Mutating a helical minibinder against Pas23

A tryptophan lay toward one end of the binding site on Pas23, offering both a broad ring to pack against and a hydrogen bond donor. The rest of the site was mostly helical and mixed charged side chains with small nonpolar patches. The binder was a 90-residue miniprotein that met it with two helices. All structures and binding effects here came from computed models of the complex, and none was measured.

Target sequence: MPLGTPVDPAFVLGTREHAERLTEGRHAGVQAALQWLAFSHLPEDLQRFSRPFYQTAAELLIEITVDSPELTTALNSLVEAKDWAVRAGIRAKHGRPGPVARPATVVNPPLFEEPGQ

Starting binder: MSRRERREARMEELRAEIRMYTRVIRQLIRNIGVGIDLYQDAVDNAGGDDDDEEVVEEFRILLVEDIGQLGDSIALLIAAIIELRELEAQ

Mutations were always made in the binder, and each mutant was compared with the parent sequence, meaning the best design up to that point.

The first mutant was V55T/L76F. Both positions lay on the binder's second helix, where V55 rested on the target's H94 and R96, and L76 on its A28. The pair was predicted to weaken binding. T55 hydrogen-bonded to H94 and F76 spread over A28, G29 and A32, but the binder's D51 lost its hydrogen bond to H94 and its D52 lost a salt bridge to R96. Those losses may have outweighed the extra packing.

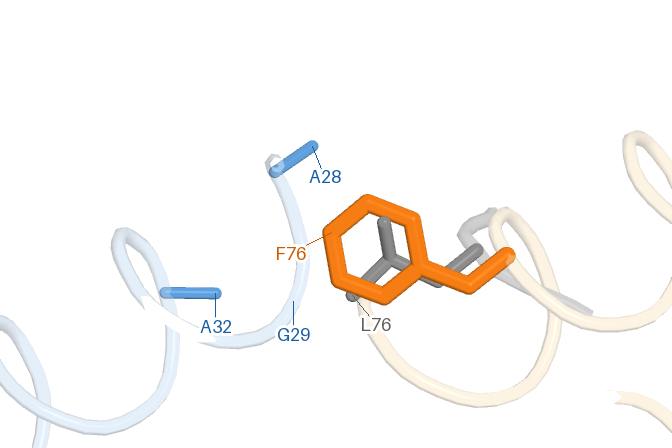
L76F beside the target's A28, G29 and A32, with the old side chain gray, the new one orange and target residues blue. Here and below, any dashes link polar atoms that lie close in one sampled model; the text goes by what most predictions agree on, which may be fewer bonds.

D52T/V55Q replaced the aspartate paired with the target's R96 and the valine lying on H94 and R96. Predicted binding stayed about the same. T52 made no lasting contact and Q55 kept only H94, but the binder's D41 took up a salt bridge with R96, perhaps compensating.

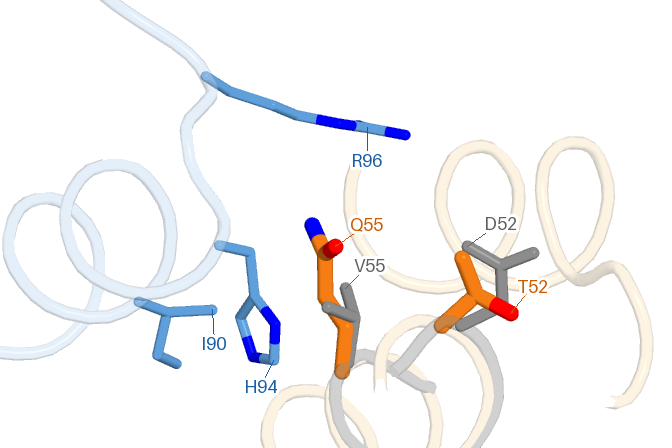
D52T and V55Q near the target's I90, H94 and R96.

On the first helix, Q27K/N31D changed a glutamine hydrogen-bonded to the target's E80 and an asparagine lying against its W84. The models showed no real change in binding. K27 formed a salt bridge with E80, while D31 put a negative charge near that same glutamate, so the effects may have cancelled.

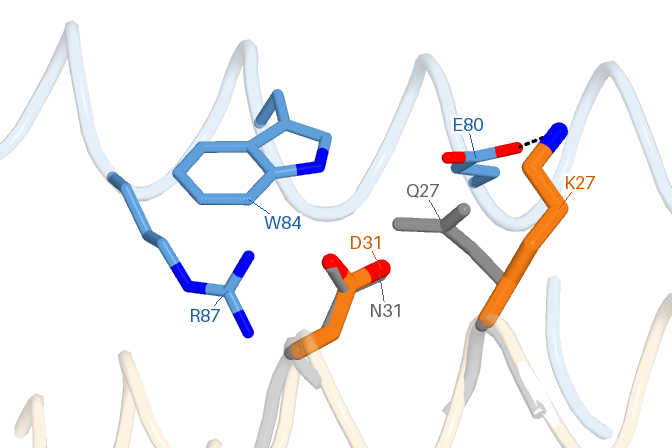
Q27K and N31D with the target's E80, W84 and R87.

In D41E/D52Q, the first aspartate had no regular partner and the second was paired with the target's R96. This too left predicted binding essentially unchanged. Both new side chains merely grazed R96, suggesting that the salt bridge from position 52 was dispensable.

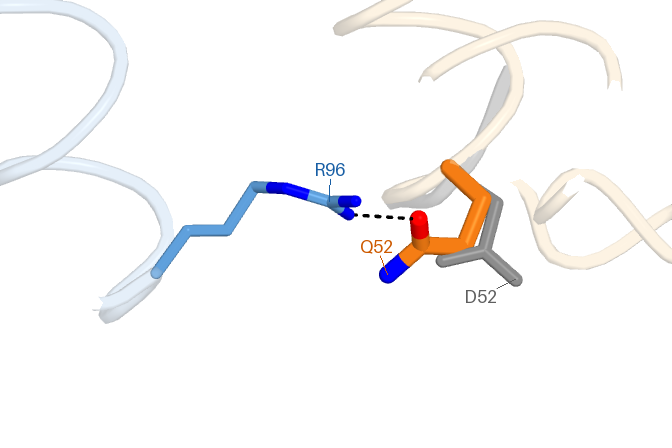
D52Q beside the target's R96.

V55N/E58D altered the valine on the target's H94 and R96 along with a glutamate that touched L46 and I90, paired with K93 and hydrogen-bonded to H94. The mutant was predicted to strengthen binding and became the parent sequence. N55 and D58 kept all those partners, while the binder's N31 and L38 reached the target's R87 and its L62 reached D83. The shorter acid may have let the helices settle closer, although neither mutation was tested alone.

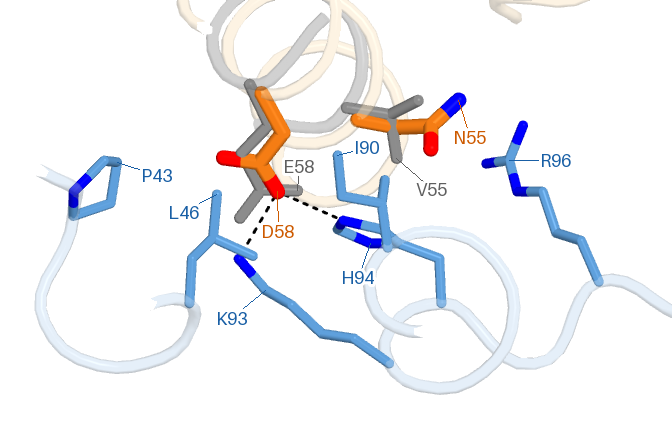
V55N and E58D among the target's L46, I90, K93, H94 and R96.

E54Y/D58Y replaced two acids that each paired with the target's K93 and contacted H94. Binding was predicted to weaken greatly. Y54 lost contact, and Y58 lay against the target's P43 and L46, hydrogen-bonding to D45. Neither tyrosine could balance the lysine's charge, and the binder's D51 also left H94, so this whole polar cluster probably suffered.

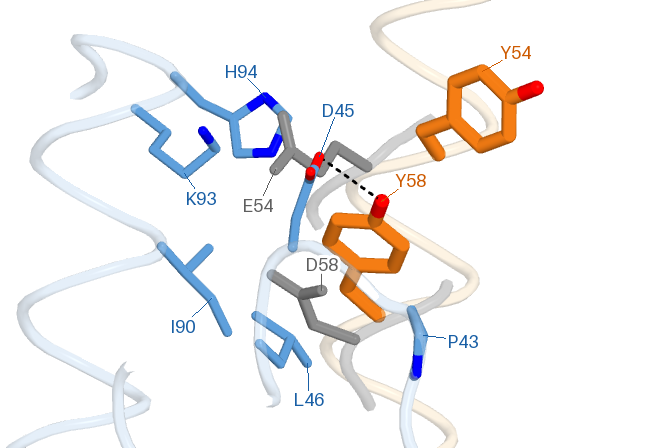
E54Y and D58Y near the target's D45, L46, K93 and H94.

E54D/L62G shortened the glutamate on the target's K93 and H94 and removed a leucine side chain seated on D83, V86 and R87. The prediction was for weaker binding. Neither new residue held a contact. Aspartate was probably too short to reach K93, and glycine both leaves a gap and tends to destabilize helices.

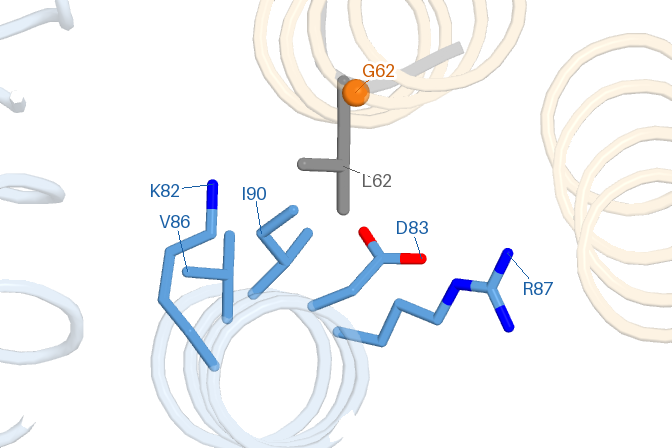
L62G facing the target's D83, V86 and R87.

F59L/L62I changed the same leucine and a phenylalanine that lay on the target's R87 and I90. Computed binding hardly moved. L59 retained I90, and I62 retained V86 and R87, so other nonpolar side chains apparently covered this patch adequately.

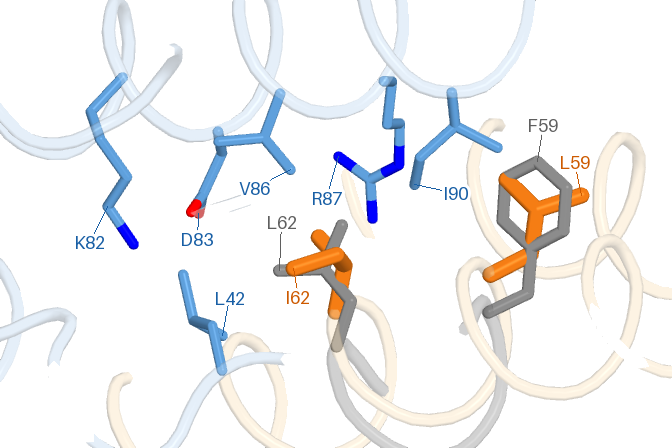
F59L and L62I against the target's V86, R87 and I90.

In R23Q/L62V, the arginine had only brushed the target's T73, while the leucine again started on D83, V86 and R87. The predicted effect was neutral. Q23 made no contact and V62 touched only R87, suggesting that position 62 could tolerate a smaller branched side chain.

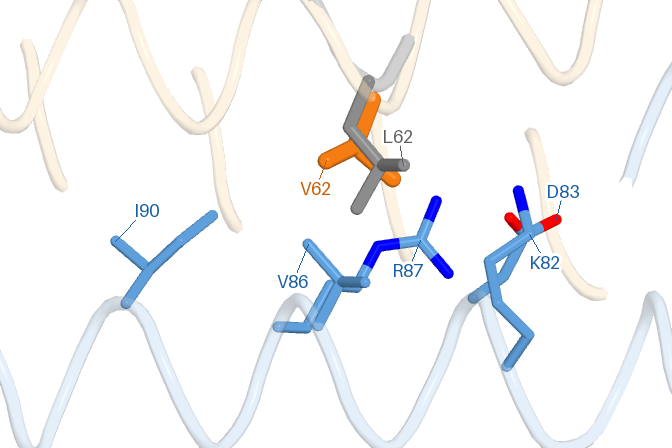
L62V near the target's D83, V86 and R87.

E12R/N55H changed a glutamate with no target partner and the asparagine resting on the target's H94 and R96. Binding was predicted to stay level. R12 remained out of contact, while H55 kept both neighbors and added a hydrogen bond to R96. Such an exposed bond may gain little, since water competes for it.

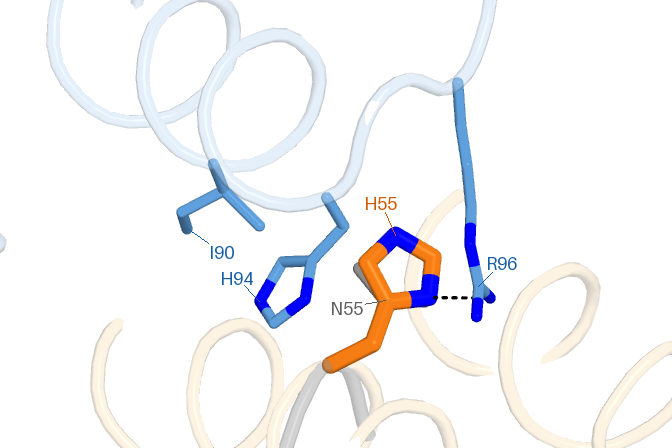
N55H beside the target's H94 and R96.

Q27K/D66E replaced the glutamine bonded to the target's E80 and an aspartate that paired with R87 close to the acidic D83. Together they were predicted to strengthen binding, and both were carried forward. K27 made a salt bridge to E80, and E66 kept R87 while packing against D83. The binder's N31 also bonded to E80, and its Q69 reached the target's V79. Better charge pairing and longer reach plausibly helped, this time without an acid at position 31.

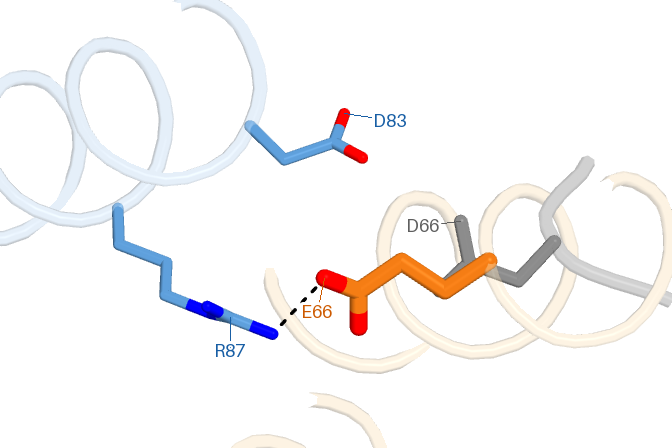
D66E with the target's D83 and R87.

In E13T/D72T, the glutamate had skimmed the target's P69, and the aspartate had packed against and hydrogen-bonded to its tryptophan W36. No appreciable change in binding was predicted. The threonine at 13 packed on P69, while the one at 72 only grazed A32 and W36. Either the bond to W36 mattered little or the new packing offset its loss.

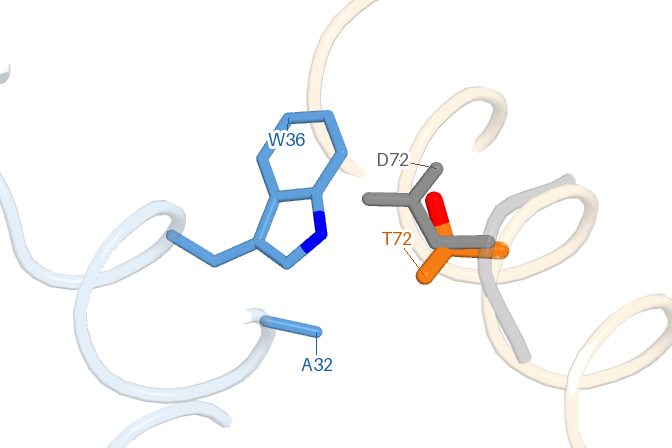
D72T near the target's A32 and W36.

D41E/L62F lengthened an unpartnered aspartate and enlarged the leucine on the target's D83, V86 and R87. This was predicted to weaken binding sharply. E41 gained a salt bridge to the target's R91, but F62 lost R87, and the binder's E65 lost its salt bridge to K82. Since D41E had been tolerated in an earlier pair, the bulky ring was the likelier cause.

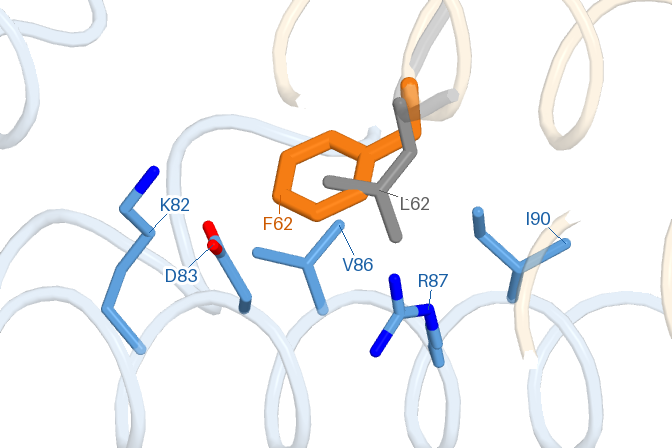
L62F among the target's K82, D83, V86 and R87.

E54R/I61Q reversed the charge of the glutamate paired with the target's K93 and replaced an isoleucine lying on P43. The models pointed to weaker binding. R54 scarcely met K93, Q61 only brushed the target's H41 to P43 loop, and the binder's D51 and D58 lost their hydrogen bonds to H94. Repulsion from the lysine and poorer packing on the proline could both have contributed.

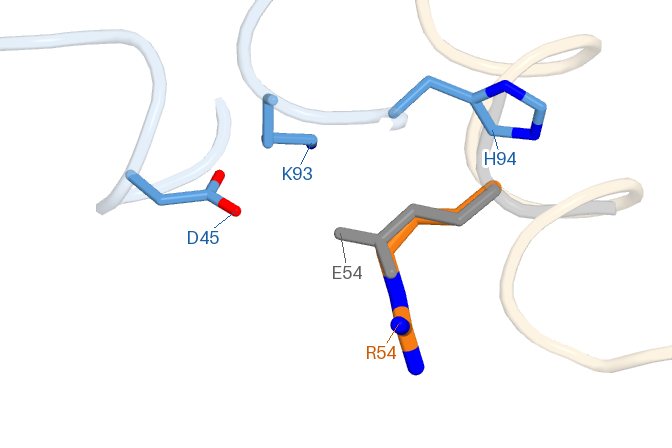
E54R near the target's D45, K93 and H94.

E66Y/G68M changed the glutamate paired with the target's R87 and a glycine at the fringe of W36. A large weakening of binding was predicted. Y66 packed on D83 and R87 and hydrogen-bonded to the arginine, while M68 lay against W36. However, the salt bridge was gone and the binder's N31, D51 and L62 each lost contacts, so the added bulk may have disturbed the fit.

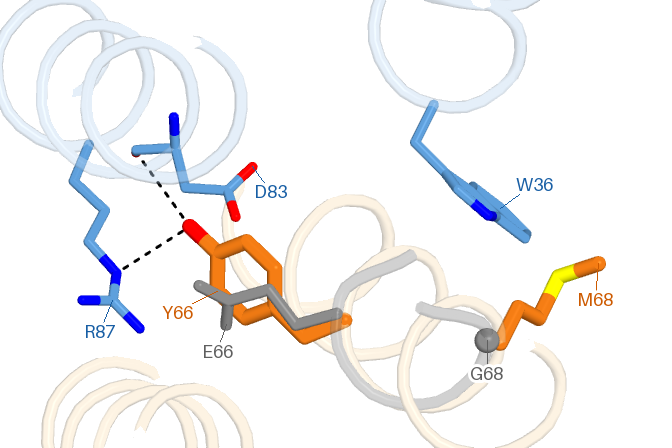
E66Y and G68M with the target's W36, D83 and R87.

K27S/Q69R replaced the lysine paired with the target's E80 and a glutamine that lay on W36 and V79 and bonded to D83. It was predicted to weaken binding. S27 kept a hydrogen bond to E80, while R69 preserved the packing and formed a salt bridge with D83. That new charge pair seemingly did not repay the lost one, though the two changes could not be separated.

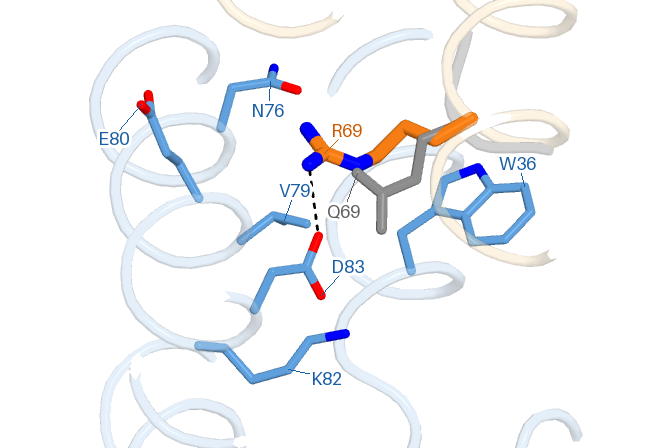
Q69R among the target's W36, V79 and D83.

L38M/E66D changed a leucine resting on the target's R87 and shortened the glutamate that contacted D83 and R87. Predicted binding weakened substantially. M38 still touched R87 and D66 kept the salt bridge, but binder positions 62 and 66 stopped packing on D83, and Q69 left V79. This fitted a preference for the longer acid at 66, although methionine may have shared in the loss.

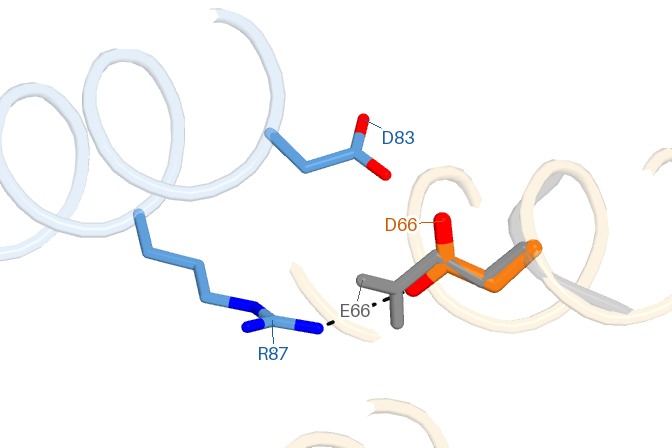
E66D beside the target's D83 and R87.

L62V/S73N changed the leucine on the target's D83, V86 and R87 and a serine without a steady partner. The pair was predicted to strengthen binding and was kept. V62 now held all three contacts, N73 lightly touched the target's N76, and the binder's F59 gained R87 as its N31 and L38 left it. Valine may have fitted more snugly in this parent sequence, but L62V had been neutral in an earlier pair, and the contacts did not clearly explain the gain.

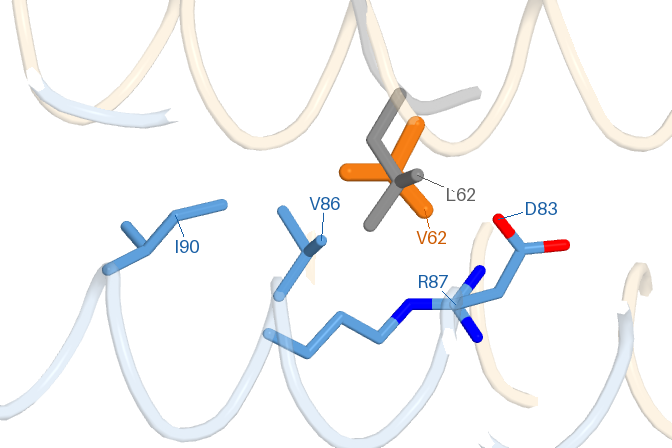
L62V against the target's D83, V86, R87 and I90.

This was the best design, carrying Q27K/V55N/E58D/L62V/D66E/S73N. Its modelled interface was confident, and it was predicted to bind far more strongly than the starting binder.

Final binder: MSRRERREARMEELRAEIRMYTRVIRKLIRNIGVGIDLYQDAVDNAGGDDDDEENVEDFRIVLVEEIGQLGDNIALLIAAIIELRELEAQ

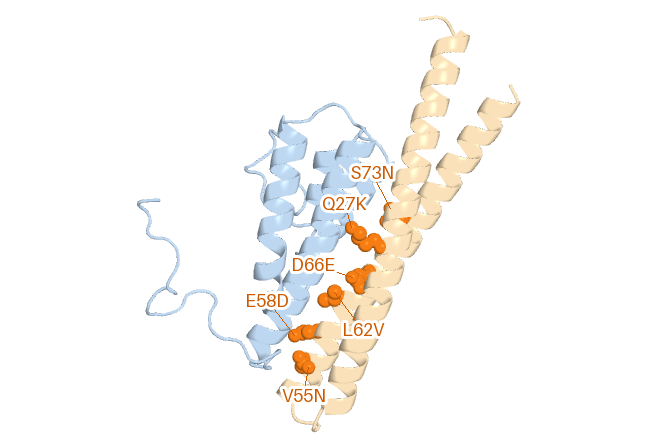
The final complex, with the target pale blue, the binder pale orange and side chains differing from the start as orange spheres.

Overall, the predictions favored a binder that matched the target's charges with side chains of suitable length. Glutamate at 54 and aspartate at 58 served the target's K93 and H94, supported by D51 and a polar residue such as asparagine or histidine at 55. Glutamate at 66 paired with the target's R87, E65 with K82, and lysine at 27 with E80, preferably beside a neutral asparagine at 31.

Between these charges, the models favored moderate nonpolar side chains: valine, leucine or isoleucine at 62 over the target's V86 and R87, phenylalanine or leucine at 59 over I90, and isoleucine at 61 on P43. The binder's E65, Q69 and D72 surrounded the target's W36, and its N31, V34 and L38 covered W84, while positions 12, 13, 23, 52 and 72 tolerated the changes tried.

The predictions argued against glycine or phenylalanine at 62, tyrosines in place of the acids at 54, 58 and 66, shortening the glutamates at 54 and 66, and a positive charge facing K93. Each of these came with a second mutation, so the warnings remained inferences. An added contact was often of no predicted benefit when existing charge pairs or packing were lost alongside it.